Editing a minibinder against a DUF3572 protein

The target is a DUF3572 domain-containing protein from Alphaproteobacteria, possibly a single domain of it. The site is mostly helical: one stretch offers acidic, polar and nonpolar side chains, and another includes an arginine, a short loop and a phenylalanine.

Target sequence: MNMKKQMDRDQAELLAISGLQFIAGDHEQLARFLALSGVAPSDLRDSAGSADFLSGVLDFFLGNEATLLAFTASAGCDPSEVMTARNLLSRSQHE

Starting binder, 83 residues: SDERIEIGLRQLRSLVNPDIPEFIAYAAFVYIQRIPGIREHPEFIALREEYKEFTRERIEELAESGDDPEALEGARELLELIS

Modelled complex:
């Protein structure tokens, strides 16, 4: 095992943004993400600055293995990094 | 670090695209512009200026048509964020 576990919160946020851009490039997946999140597109703009929003993006991938594998192959990262990022984003902002 | 800056710049380059919804660009800018050192990076400065011009043109189109007031408000908020 030679992988360094040095992902910090900023890198987790950037990974989530990469995921969001990946979803936005596929109309079917974008529609599915919006339906599962239960948030209108205008509400997504209001939510975009929150950790809950980015956590929701990562949860979308973690709930669909095929989509997760497609994203991580495109991003050149290991699927486990998505789980690591999700855990970092779920921590309290007071820490 | 340099790796985070490279990732952020790659993401910004993909945002200069009329098919990307404004709320996606907004979210991306909120987080990318926080990367240490990126605001001084020449490519970031150039991309931000290009995106500001793109967004101004978008605002003019949306205001003239009047068909999508939600998109207009989003574009105005994006321009304010990146200005």
């Amino acid at each position: 095992m030679n992988m360094k576990k040095q992902m910090d919160r900023d890198q987790a946020e950037l990974l989530a943004i990469s995921g969001l851009q990946f979803i936005a490039g596929d109309h079917e997946q974008l529609a599915r993400f919006l339906a599962l999140s239960g948030v209108a597109p205008s509400d997504l703009r209001d939510s975009a600055g929150s950790a809950d929003f980015l956590s929701g993006v990562l949860d979308f991938f973690l709930g669909n293995e095929a989509t997760l594998l497609a994203f991580t192959a495109s991003a050149g990262c290991d699927p486990s990094e998505v789980m690591t990022a999700r855990n970092l984003l779920s921590r309290s902002q007071h820490e | 670090s340099d790796e985070r800056i490279e990732i952020g710049l790659r993401q910004l380059r993909s945002l200069v695209n009329p098919d990307i919804p404004e709320f996606i660009a907004y979210a991306a800018f909120v987080y990318i512009q926080r990367i240490p050192g990126i605001r001084e990076h020449p490519e970031f400065i150039a991309l931000r200026e290009e995106y500001k011009e793109f967004t101004r043109e978008r605002i003019e189109e949306l205001a003239e048509s009047g068909d999508d007031p939600e998109a207009l408000e989003g574009a105005r908020e994006l321009l304010e964020l990146i200005s």

All structures and binding effects described here come from computer prediction, not laboratory measurement. Each step edits the best design so far, called the template, and is compared with it. Edits always refer to the binder.

The first step is p.Gln11Ala, and the variant's predicted affinity is higher than the template's. In the binder's first helix, Gln11 lies against target Ile17 and hydrogen-bonds with Ser18, Gln21 and the Leu14 backbone. Alanine only grazes Ile17 and Gln21, while binder Ser14 and Phe23 pick up contacts with target Gln21 and Pro41. These adjustments may offset the lost bonds, though they do not clearly explain a gain. Ala11 is carried forward.

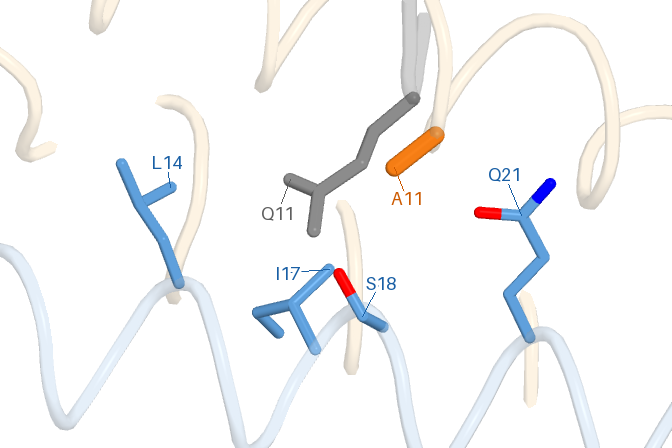
p.Gln11Ala beside target Leu14, Ile17, Ser18 and Gln21, with the old side chain gray, the new one orange and target residues blue. Throughout, dashed lines are the polar contacts of just the one model drawn; some don't hold up in repeat predictions, and the text doesn't count them.

Against the template, p.Tyr31Val wins on predicted affinity. Tyrosine reaches from the binder's second helix across target Glu13, Ile17, Gly49, Ser50 and Leu54, hydrogen-bonding to the backbone of Ser50 and Ala51. Valine keeps only Glu13 and Ile17. A compact side chain may let the helices sit together more comfortably, even with fewer contacts. Val31 joins the template.

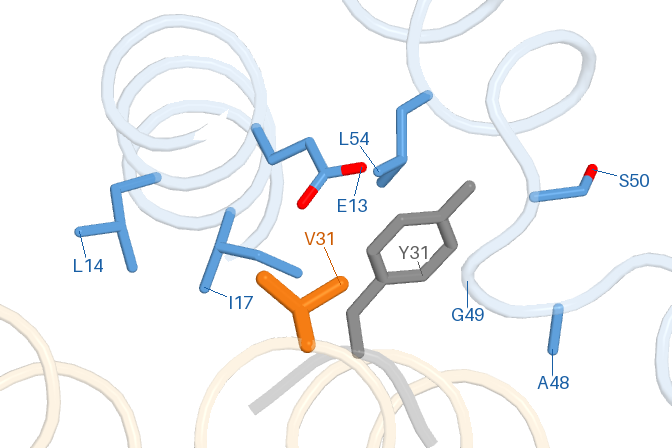
p.Tyr31Val with target Glu13, Ile17, Gly49, Ser50 and Leu54.

Following p.Gly74Asp, the modelled complex shows impaired binding. Gly74, in the binder's fourth helix, hardly reaches target Arg45, whereas aspartate forms a salt bridge with it. However, binder Glu77 loses its own bridge to that arginine, and binder Ile35 leaves target Leu14. The new charge appears to replace an interaction rather than add one. The template stands.

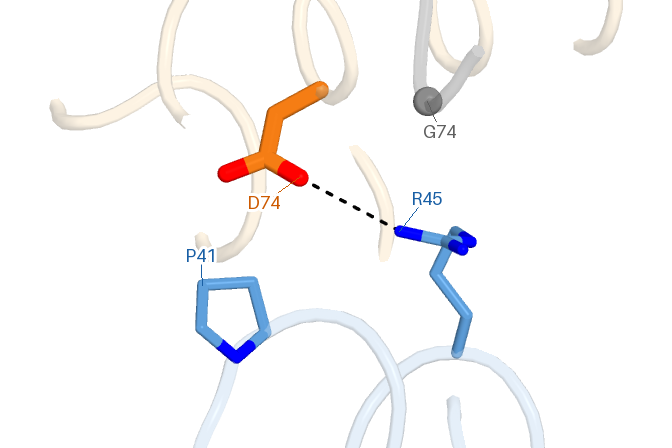
p.Gly74Asp with target Pro41 and Arg45.

The pair p.Leu15Gly/p.Ala27Asp is predicted to leave the binder holding the target less tightly. Binder Leu15 has no steady contact, and glycine just brushes target Gln21, which binder Ser14 no longer engages. Asp27 meets target Ala48 and Phe53 as alanine does, but puts a charge against nonpolar groups. Glycine also tends to destabilize helices, so either edit could be responsible. Neither is kept.

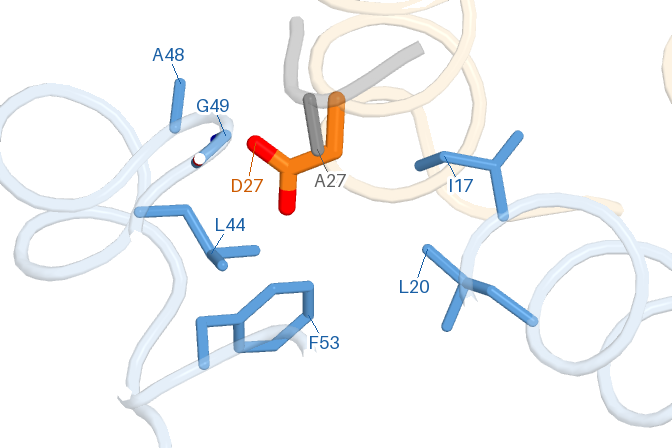
p.Ala27Asp with target Leu44, Ala48, Gly49 and Phe53.

For p.Ala11Trp, the predicted outcome is a loss of affinity. Where alanine makes only glancing contact, tryptophan rests on target Ile17, Leu20 and Gln21, and binder Ser14 stops packing against Gln21. The large ring may crowd this partly polar patch. The template keeps Ala11.

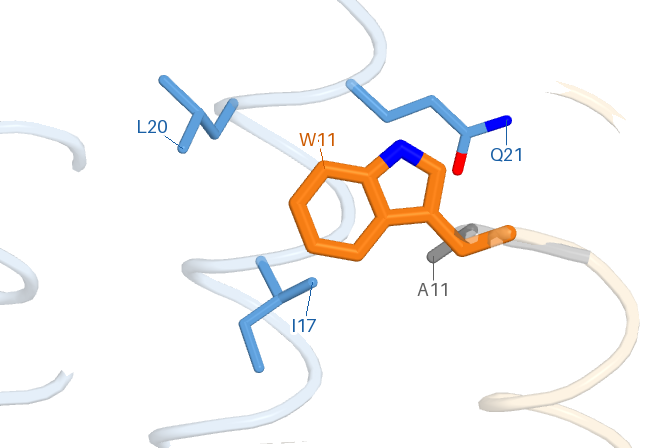
p.Ala11Trp with target Ile17, Leu20 and Gln21.

The p.Val31Leu/p.Glu70Ala variant's computed affinity is far lower than the template's. Leucine retains target Ile17 but trades Glu13 for Gly49 and Leu54. In the binder's fourth helix, Ala70 gives up glutamate's contact with target Ser42. A poorer fit at 31 or the lost contact at 70 could contribute, and this step cannot separate them. Both edits are dropped.

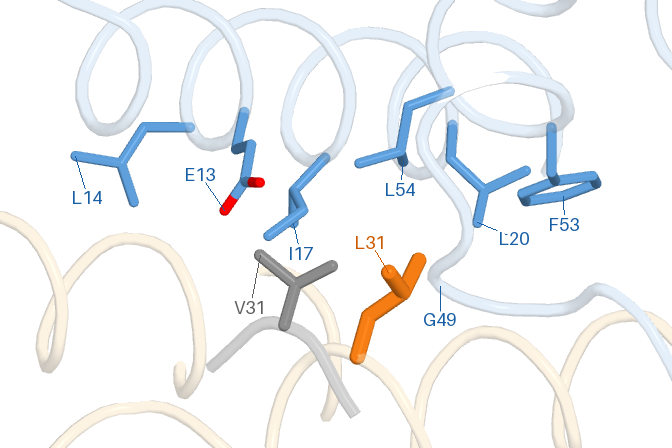
p.Val31Leu with target Glu13, Ile17, Gly49 and Leu54.

Against the template, p.Ile32Phe loses heavily on predicted affinity. Binder Ile32, in the second helix, only skims target Ile17, yet with phenylalanine the complex cannot be placed reliably. There are thus no new contacts to interpret, although the ring might disrupt the interface or the binder's own core. Ile32 stays.

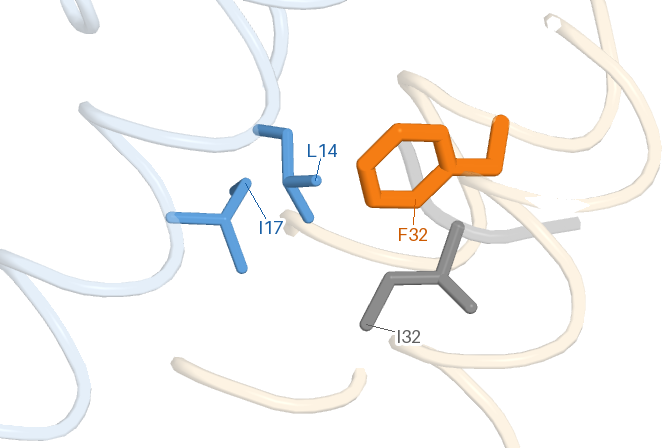
p.Ile32Phe with target Leu14 and Ile17.

Following p.Glu73Lys/p.Glu77Met, the complex shows weaker predicted binding. Binder Glu73 lightly touches target Arg45, while Glu77 forms a salt bridge with it but also sits near the like-charged Asp46. Lys73 finds no steady partner, and Met77 lies against target Leu44 and Arg45. Removing both acids and adding a positive charge near an arginine plausibly costs more than the new packing returns. The pair is discarded.

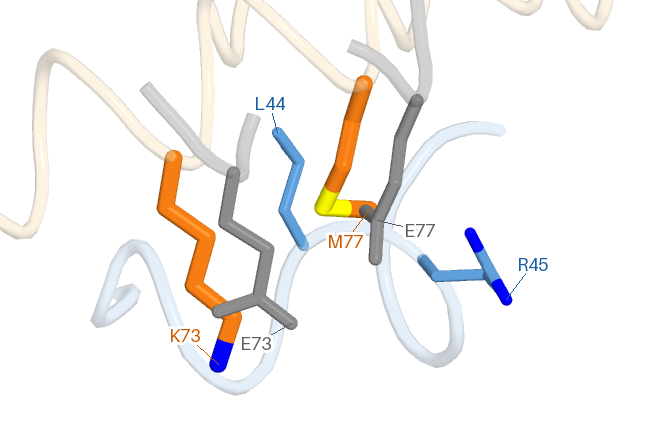
p.Glu73Lys/p.Glu77Met with target Leu44 and Arg45.

The reversal p.Ala11Gln is expected to leave the binder gripping the target more tightly. Glutamine replaces alanine's faint contacts with packing on target Ile17 and hydrogen bonds to Ser18, Gln21 and the Leu14 backbone. These are the same bonds whose removal was favored in the first step, when the binder still had Tyr31. Their value may depend on how position 31 seats the helices, or the predictions may simply vary. Gln11 returns to the template.

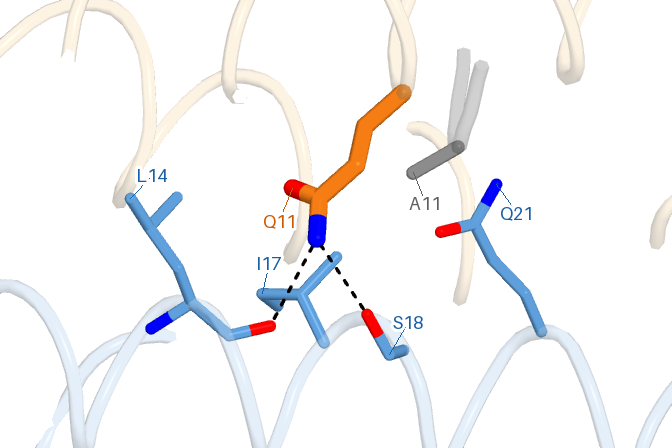
p.Ala11Gln with target Leu14, Ile17, Ser18 and Gln21.

For p.Gln11Tyr, the prediction is a drop in affinity. Tyrosine leans on target Leu14, Ser18 and Gln21 and preserves the bond from the binder's backbone to Gln21, but loses the other hydrogen bonds and the Ile17 contact. As with tryptophan, an aromatic ring seems a poor match here. Gln11 remains.

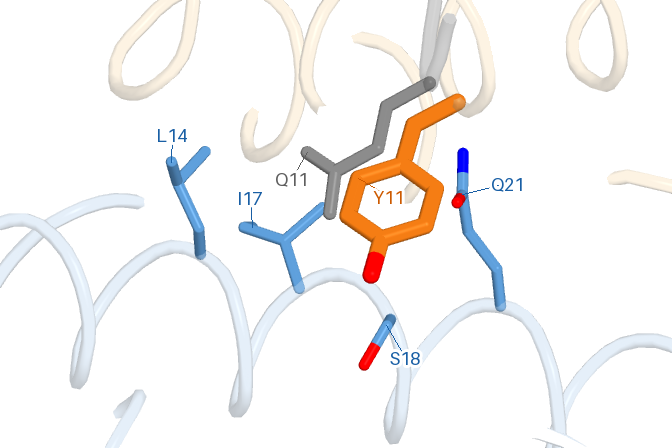
p.Gln11Tyr with target Leu14, Ile17, Ser18 and Gln21.

The p.Arg4Leu/p.Gly74Arg variant's modelled affinity falls below the template's. Arg4, early in the binder's first helix, forms salt bridges with target Asp8 and Asp10, whereas leucine merely touches Asp10. Arg74 moves beyond glycine's slight contact with target Arg45 to rest on Pro41, and binder Glu77 loses its bridge to Arg45. Charge pairing suffers at both ends of the site, so neither edit can be singled out. The template is unchanged.

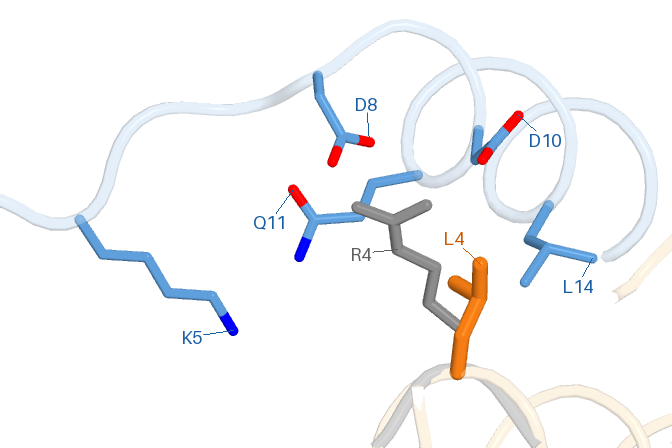
p.Arg4Leu with target Asp8, Asp10, Gln11 and Leu14.

Against the template, p.Val30Arg/p.Ile35Leu comes out ahead on predicted affinity. In the binder's second helix, Arg30 keeps valine's contact with target Gly49 and adds a hydrogen bond to the Ala48 backbone. In the following binder loop, Leu35 touches target Asp10 as well as isoleucine's partner, Leu14. Binder Arg4 meanwhile loses its Asp10 bridge but settles against target Gln11 and Leu14. Arginine is well suited to reaching backbone oxygens, though either edit may supply the gain. Both are carried forward.

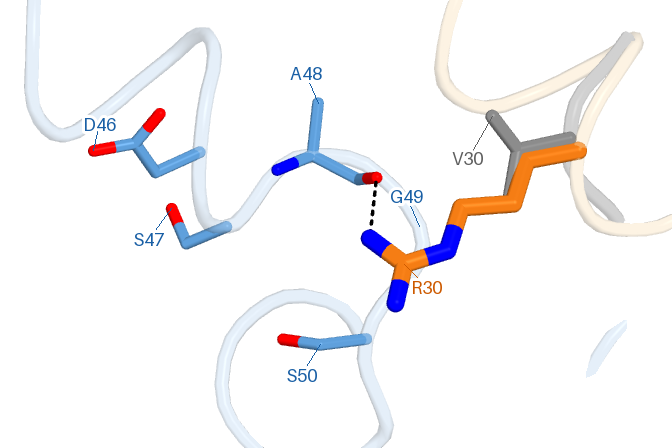
p.Val30Arg with target Ser47, Ala48, Gly49 and Ser50.

Following p.Pro36Glu, computed binding is essentially unchanged. Proline, in a binder loop, scarcely meets target Asp10, and glutamate makes no lasting contact. The position appears peripheral to the interface, and the template keeps Pro36.

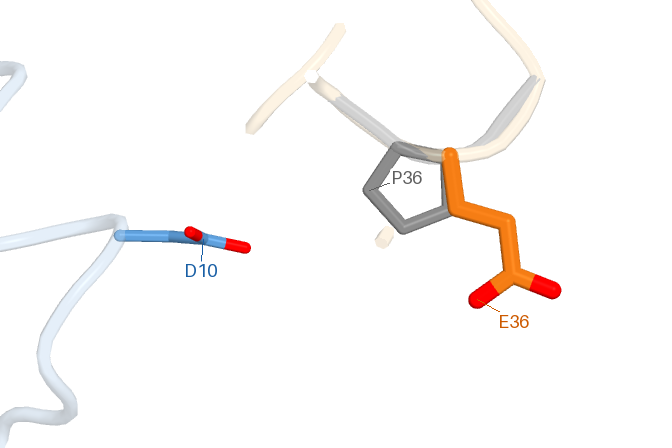
p.Pro36Glu with target Asp10.

The edit p.Phe23Lys is predicted to loosen the binder's hold. Phenylalanine, in the binder's second helix, sits against target Leu34 and Phe53. Lysine keeps both contacts and hydrogen-bonds to the target's Val39 backbone, but the binder shifts, and its Arg4 and Ile7 leave target Leu14. A flexible, charged chain probably anchors this nonpolar patch less well than a ring. Phe23 is retained.

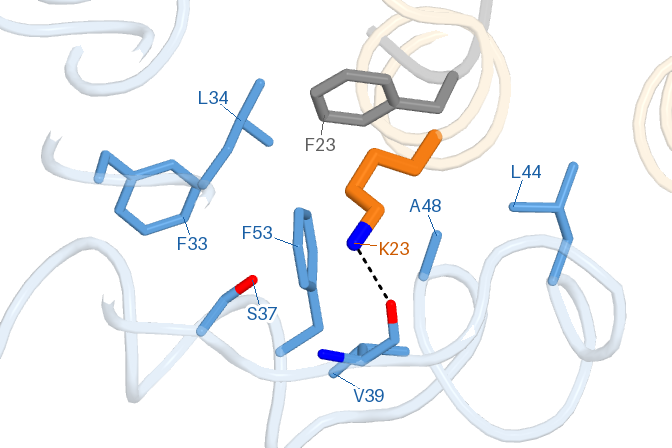
p.Phe23Lys with target Leu34, Val39 and Phe53.

For p.Gln11Ala/p.Ile24Phe, the predicted outcome is about the same affinity. Ala11 loses glutamine's hydrogen bonds and Ile17 contact, resting only on target Gln21. Phe24 extends isoleucine's contacts with target Leu20 and Ala24 to Ile23, Leu30 and Phe33. Extra nonpolar packing may balance the missing bonds, but Phe24 is not tested alone. The template stays as it is.

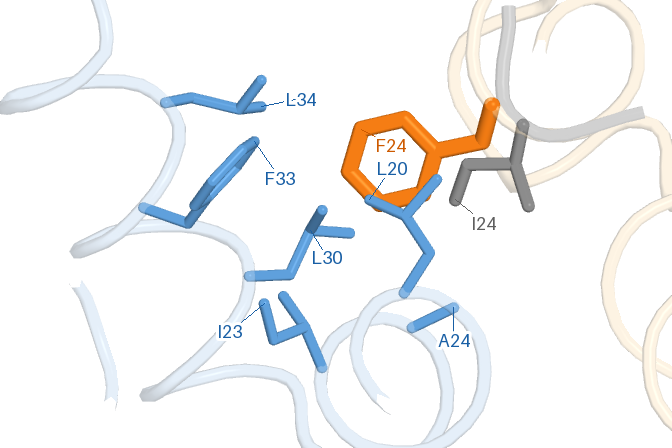
p.Ile24Phe with target Leu20, Ile23, Ala24, Leu30 and Phe33.

With p.Val31Leu alone, predicted affinity is far lower than the template's. Leucine touches target Glu13 and Ile17 just as valine does, but binder Gln11 loses target Gln21, and binder Phe23 moves from target Phe53 to Arg45 and Ala48. The longer side chain may unseat the neighboring anchors. Leucine could therefore account for the earlier large loss, when it was paired with Ala70. Val31 stays.

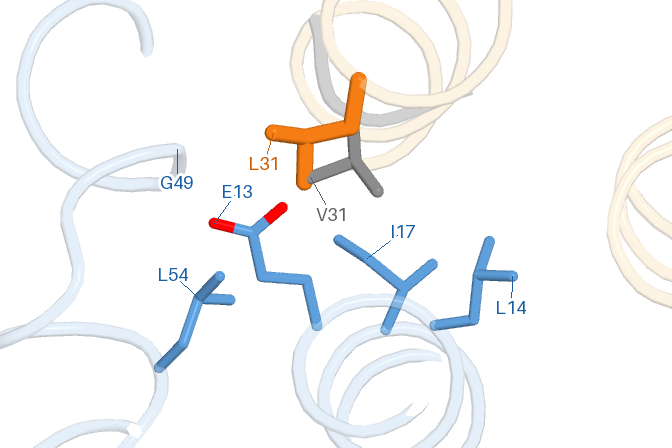
p.Val31Leu with target Glu13, Leu14, Ile17, Gly49 and Leu54.

Against the template, p.Glu73His roughly ties on predicted affinity. Binder Glu73 here lies against target Arg45 and forms a salt bridge with it, while histidine has no stable contact. Binder Glu70 and Glu77 also lose their packing on target Pro41 and Arg45. The contacts do not explain the tie, though exposed salt bridges often contribute little. Glu73 is kept.

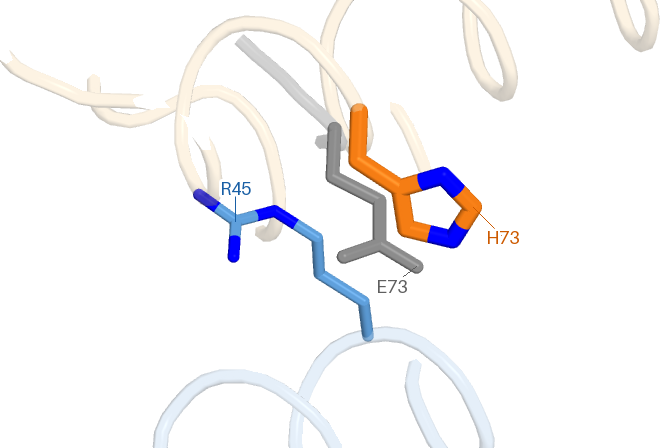
p.Glu73His with target Arg45.

The best design overall is the template carrying p.Val30Arg/p.Tyr31Val/p.Ile35Leu relative to the start. It is predicted to bind far better than the starting binder, with a confidently modelled interface.

Final sequence: SDERIEIGLRQLRSLVNPDIPEFIAYAAFRVIQRLPGIREHPEFIALREEYKEFTRERIEELAESGDDPEALEGARELLELIS

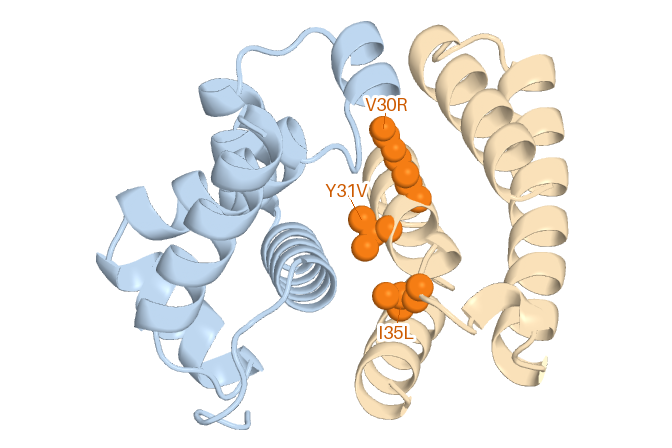
The final complex, with the target pale blue, the binder pale orange and side chains that differ from the start shown as orange spheres.

The predictions favor a close fit over sheer contact area. At binder position 31, facing target Glu13 and Ile17, they prefer compact valine to tyrosine and strongly to leucine, and beside it they favor Ile32 over phenylalanine. With Val31 present, position 11 does best as glutamine, hydrogen-bonding along target Leu14, Ser18 and Gln21, while aromatic rings there fare worse. The target's nonpolar patches appear to suit binder Phe23 at Leu34 and Phe53, Ile24 at Leu20 and Ala24, and Ala27 at Ala48. Lysine at 23 is disfavored, as is aspartate at 27, although the latter is tested only in a pair.

Around this center, the predictions favor binder Arg30 and Leu35 together, reaching the target's Ala48 backbone and its Asp10 and Leu14. In the final model, binder Arg4 pairs with target Asp8 and binder Arg34 with target Glu13. Near target Arg45, the predictions favor keeping Gly74 and some acidic character at binder positions 73 and 77, but not adding an acid at 74. Positions 36 and 73 each tolerate the single replacement tried there.